Target, dihydroorotate dehydrogenase from Alphaproteobacteria: MRIEKLAGFVASQAPANAPVYKICDAALWREAEAAGRFTGAEIDIKDGYIHFSTATQAKETARRHFNGREGLVFVAIDTSKLNMVWEPSRGGDLFPHLYDALPVETAISITPMHPDADGTPVPVGGFPAS

Starting minibinder: QPSEAERIFRAALRRIRELLRQPDYDPEEARKAIHRGKKALFQVKREAESPEEREETKRFINMLLAILFEVPASDDEYP

A model of the two together, with the target as the first chain:
């Protein structure tokens, strides 16, 4: 049962060609652009893979980890040429992880974020729809 | 002789089995062992010189992923 559930779970949680999102310091992303690749924020380097969020995961990630912060960007990533690995984490849900450096040309958009009234950083124009 | 991918997988599996034998094991330690093994296997996959080696390495990566689903999930996901 668990093996079959895992196979079905992975299929249902990994939509083809949907973008994934990185929230990070704007300064760090600018460094990545100069280098041609994003090798990760401190936590990505510590964990050994780059963390991303789906459209539906991004707001809670911003609320939990970036409350009250300025100087952030919300980076949409085209996954079509990436080996994205979907792994269980918060709430038992699958989260997108990359065990490689991220080529900066995979970025579809780079959007500044600002805290809302609750302190949750929100990208200019709002979070993408699920 | 076992491939580099197989040696990495067996080392990770051995550590995971040691942890899971303890009734009060720390799931974080099991997750760390899995992620360390997967990181090394992804490096072997990037360096693979043949399609056969690449596919074998992918199979071991997927086996570690399956084990990760059996371990209690982390209570948080970092950005």
């Amino acid at each position: 049962m668990r093996i079959e559930k895992l196979a079905g779970f992975v299929a249902s949680q990994a939509p083809a060609n949907a973008p994934v999102y990185k929230i990070c310091d704007a300064a760090l992303w600018r460094e990545a652009e100069a280098a041609g690749r994003f090798t990760g924020a401190e936590i990505d380097i510590k964990d050994g893979y780059i963390h991303f969020s789906t459209a539906t995961q991004a707001k809670e990630t911003a609320r939990r980890h970036f409350n009250g912060r300025e100087g952030l960007v919300f980076v949409a990533i085209d996954t079509s040429k990436l080996n994205m690995v979907w792994e269980p984490s918060r709430g038992g849900d699958l989260f997108p992880h990359l065990y490689d450096a991220l080529p900066v040309e995979t970025a579809i958009s780079i959007t500044p974020m600002h805290p809302d009234a609750d302190g949750t950083p929100v990208p200019v124009g709002g979070f993408p729809a699920s | 002789q076992p491939s580099e991918a197989e040696r990495i997988f067996r080392a990770a599996l051995r550590r995971i089995r040691e942890l899971l034998r303890q009734p009060d094991y720390d799931p974080e330690e099991a997750r760390k062992a899995i992620h360390r093994g997967k990181k090394a296997l992804f490096q072997v996959k990037r360096e693979a010189e043949s399609p056969e080696e690449r596919e074998e390495t992918k199979r071991f990566i997927n086996m570690l992923l399956a084990i990760l689903f059996e371990v209690p999930a982390s209570d948080d996901e970092y950005p």

The site combined a strand surface on the target (V85, E87, P88) and the nearby Y99 with a region around I43, H51, R64 and H65. The binder laid its second and third helices against the first area and extended its C-terminal tail into the second. All structures and effects reported here came from computational prediction of the interface, not from measurement.

The first variant, Q1N with E29A and F42H, reduced predicted binding relative to the starting design. No reliable pose emerged. Of the replaced residues, only F42 in helix 2 had made steady contact, against target V85 and Y99, so its conversion to a polar ring was the likeliest cause.

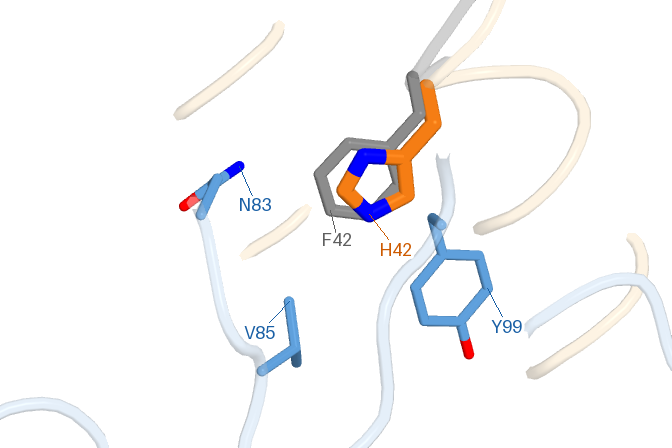
F42H near target N83, V85 and Y99, with the old side chain gray, the new one orange and target residues blue. These views use one predicted model apiece and draw its polar contacts as dashes; some don't hold up in repeat predictions, and the text doesn't count them.

S74A with Y78F gave a large predicted gain and became the current lead. In the tail, A74 gave up a marginal contact. F78 lost a backbone hydrogen bond to target H51 but kept its packing against I43, H51 and H65 and added F66, surroundings that plausibly suited a ring without a hydroxyl. Elsewhere, binder D76 lost its polar contacts, while R31 gained a hydrogen bond to the backbone of target P88.

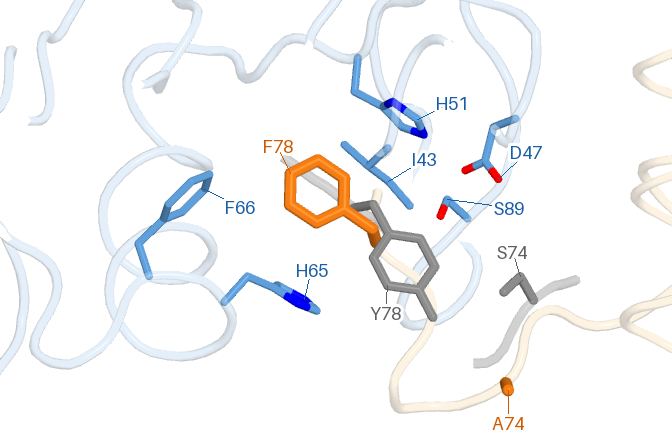
Y78F and S74A with target I43, D47, H51, H65, F66 and S89.

With V44A and D75E, computed binding went up sharply, and this variant became the current lead. Position 44 in helix 2 had no steady target contact before or after, and E75 kept the backbone hydrogen bond that D75 had made to target R64. The contacts did not explain the gain.

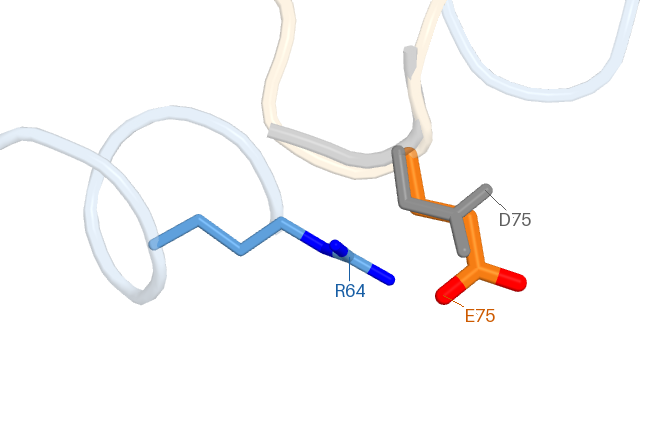
D75E beside target R64.

K38M with F78Y left predicted binding essentially unchanged, and neither was retained. M38 in helix 2 still lay against target Y99 but lost the salt bridge to E87, which binder H35 now hydrogen-bonded. Y78 recovered its backbone bond to target H51 while losing packing on H51 and F66. The replacements may have offset each other, or each may have mattered little.

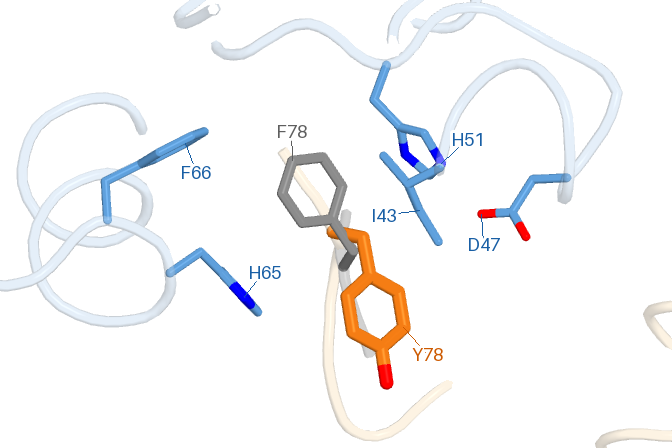
F78Y among target I43, D47, H51, H65 and F66.

The predicted effect of L65E with E75Q was strongly negative. L65 in helix 3 had rested against target V10, whereas glutamate only grazed the surface, and Q75 lost the backbone bond to target R64. The pose shifted, and binder F78 parted from target H51 and F66. Placing a charge at a nonpolar contact close to the acidic target E87 may have been costly.

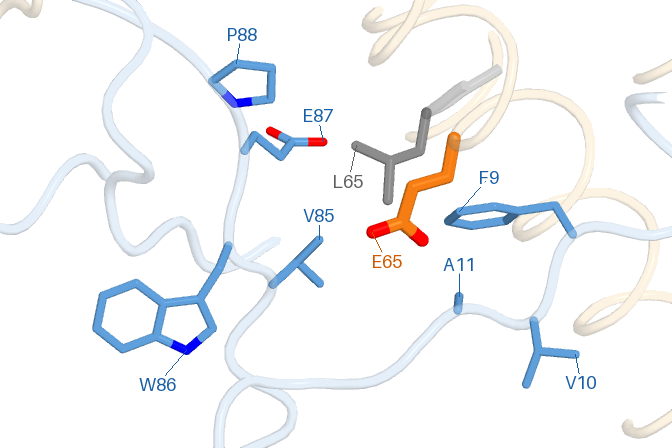
L65E near target F9, V10, A11 and V85 through P88.

F42L with N62T produced a large predicted loss and no dependable model of the complex. N62 in helix 3 had lacked steady target contact, which cast suspicion on position 42. Leucine kept the hydrophobic character, but perhaps could not cover target V85 and Y99 as a flat ring did.

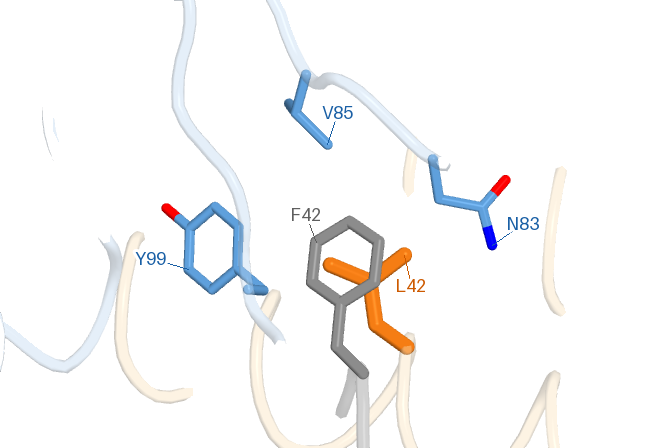
F42L beside target N83, V85 and Y99.

E75R with E77A was computed to be highly unfavorable. R75 kept the backbone bond to target R64 but brought a positive charge near that arginine. A77 could not make the hydrogen bond from E77 to target S89 and merely brushed the surface. Either change to the tail could have contributed.

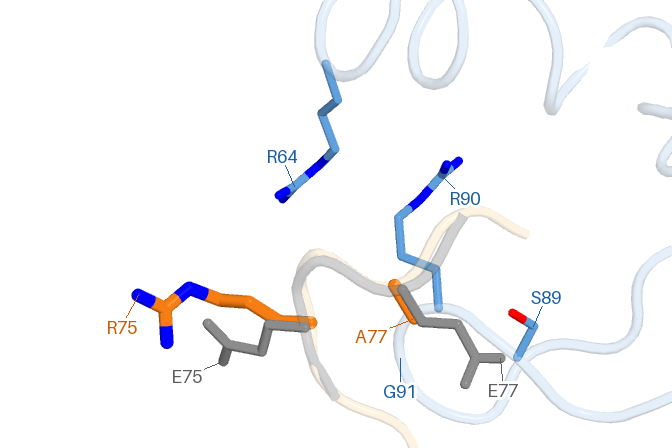
E77A and E75R with target R64, S89, R90 and G91.

Predicted binding fell steeply with I67V and L68F, and the binder could not be placed with confidence. These helix 3 residues had contacted the target at M1 and at E87 and P88, respectively. Shortening one may have removed packing, or enlarging the other may have crowded the strand.

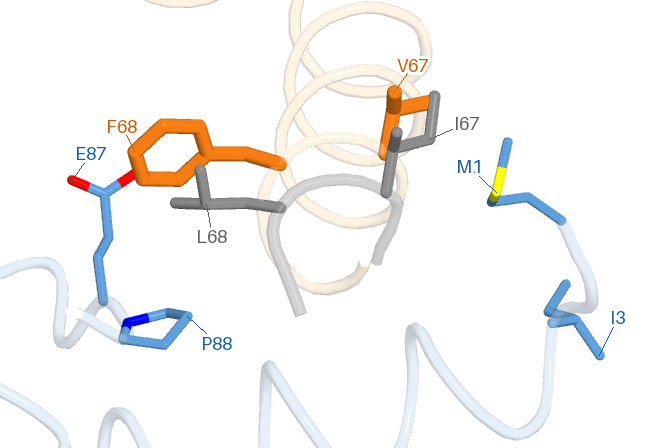
L68F and I67V near target M1, I3, E87 and P88.

F69Y with P79Y greatly reduced predicted binding. Y69 in helix 3 kept its contacts with target P88 and L94 and added F9, but carried a hydroxyl into nonpolar surroundings. At the tail's end, Y79 still met target F95, but exchanged R90 and a backbone bond to H97 for contacts with H51, T61 and H65. Losing proline's compact, rigid ring may have unsettled the tail.

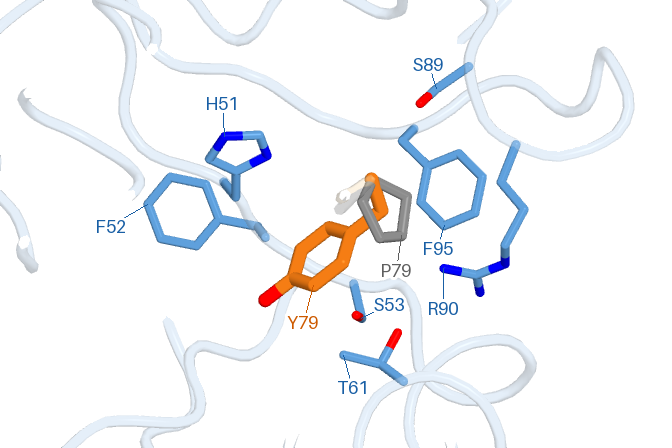
P79Y among target H51, F52, S53, T61, S89, R90 and F95.

For K39R with F78S, computed binding went far down, and no trustworthy pose remained. K39 in helix 2 had lain against target G48 and Y99, and arginine preserved its charge. The more drastic replacement was F78S, since serine could hardly fill the space among target I43, H51, H65 and F66.

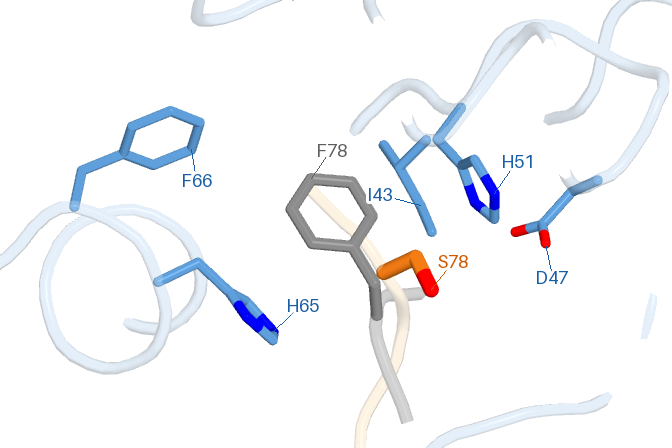
F78S with target I43, D47, H51, H65 and F66.

Combining F42Y, R46W and F69W had a negative predicted effect. Y42 kept its packing and added a hydrogen bond to target E87. W46 in helix 2 touched target N83, but lacked arginine's salt bridge to D100 and its bond to the Y99 backbone. W69 traded target L94 for R90. The missing polar contacts at position 46 offered a plausible explanation.

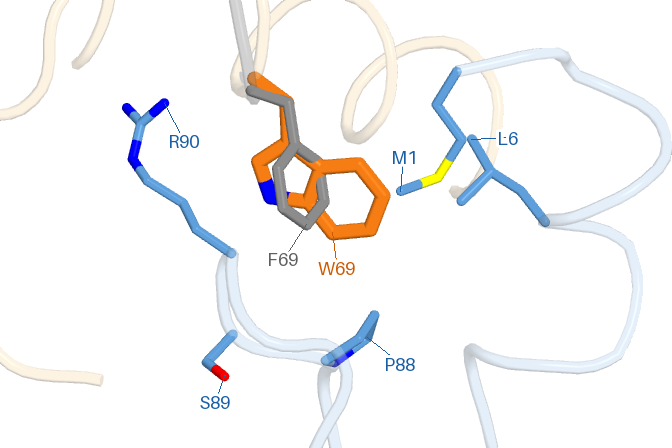
F69W near target M1, L6 and P88 through R90, with the old binder overlaid on the new pose.

E18R, R21A and K38M together improved predicted binding and became the current lead. Positions 18 and 21 in helix 1 made no steady target contact in either form. M38 again kept its packing on target Y99 and gave up the salt bridge, while binder H35 switched its hydrogen bond from target Y99 to E87. That bond may have compensated, but the gain could not be assigned to one replacement.

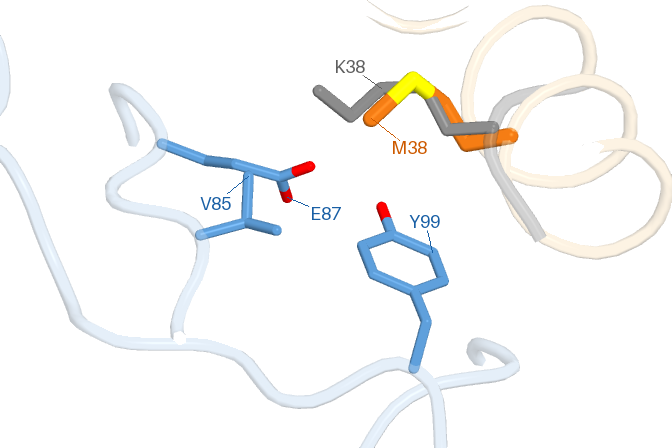
K38M beside target V85, E87 and Y99.

A large predicted loss followed N62H, E77D and F78L. H62 only skimmed target A7, and D77 added hydrogen bonds, including ones to target H51 and H97. L78, however, kept its packing only on target I43, losing that on H51, H65 and F66. The extra polar contacts apparently did not make up for the missing ring.

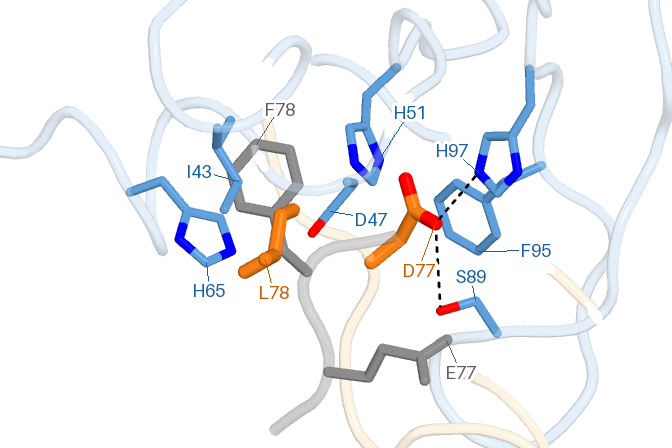
E77D and F78L with target I43, D47, H51, H65, S89, F95 and H97, the old binder overlaid on the new pose.

K39D with E77Q was computed to be strongly unfavorable. Q77 still hydrogen-bonded to target S89, while D39 contacted target Y99 instead of G48, and binder R31 lost its bond to target P88. Reversing the charge at position 39, close to the loop following the acidic target D47, may have hurt, although the contacts left the cause uncertain.

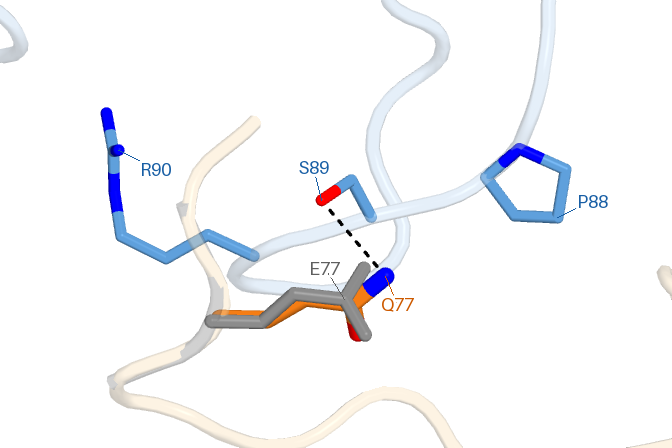
E77Q beside target P88, S89 and R90.

With E75D and E77R, predicted binding was about the same, and the current lead was kept. D75 preserved both the backbone bond and the salt bridge that E75 by then made with target R64. R77 left target S89 for a salt bridge to D47 and a hydrogen bond to Y49. An acid at position 77 thus appeared dispensable when other partners were available.

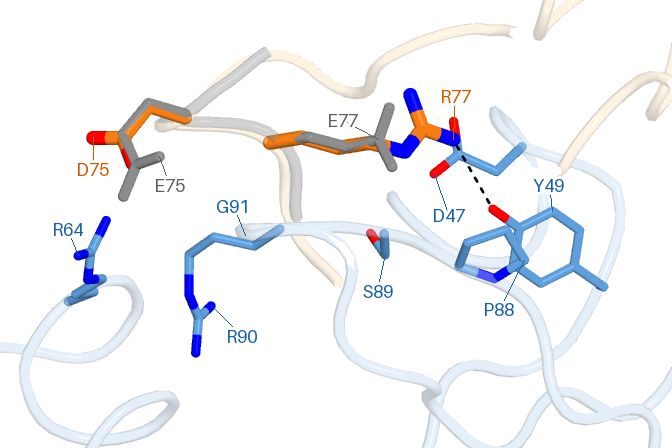
E77R and E75D with target D47, Y49, R64 and P88 through G91.

F42H with A74S gave a predicted loss. H42 still met target Y99 but no longer V85, and S74 only grazed the target. Binder D76 regained its bonds to target R64 and H65, while binder R31 and E75 lost hydrogen bonds. Both the weaker nonpolar packing and the rearranged tail may have counted.

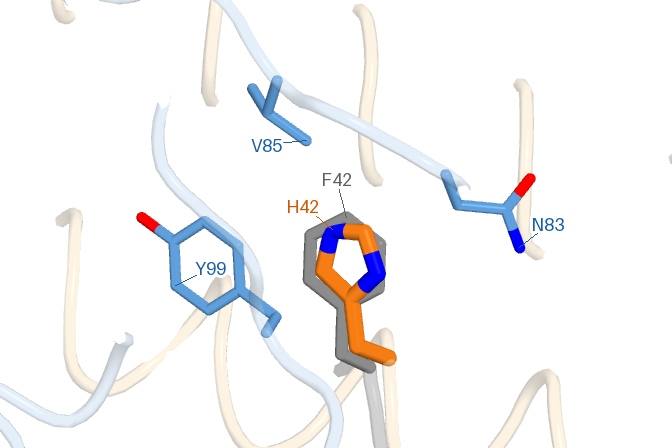
F42H next to target N83, V85 and Y99.

The best design therefore carried E18R, R21A, K38M, V44A, S74A, D75E and Y78F. Its interface was modelled with confidence, and its predicted binding was much improved over the start.

Final sequence: QPSEAERIFRAALRRIRRLLAQPDYDPEEARKAIHRGMKALFQAKREAESPEEREETKRFINMLLAILFEVPAAEDEFP

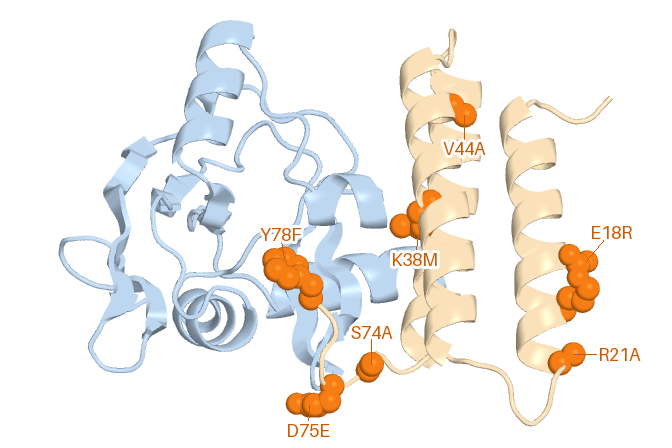
The final complex, with the target pale blue, the binder pale orange and side chains that differ from the start as orange spheres.

Because replacements always came in groups, the preferences at single positions remained inferences. The predictions favored two aromatic anchors: F42 against target V85 and Y99, and F78 among target I43, H51, H65 and F66. Tyrosine at 78 appeared tolerable, but variants with histidine or leucine at 42, or serine or leucine at 78, all lost predicted binding. Nonpolar L65, L68 and F69 suited the strand surface around target P88, where added charge or bulk accompanied predicted losses. Methionine served at 38, with binder H35 bonding to target E87.

Around this packing, the predictions favored R46 opposite target D100, an acid of either length at 75 opposite target R64, and lysine at 39. In the tail, they favored alanine at 74, proline at 79, and glutamate or arginine at 77 with a polar partner in reach. Above all, they argued against giving up aromatic packing in exchange for extra hydrogen bonds.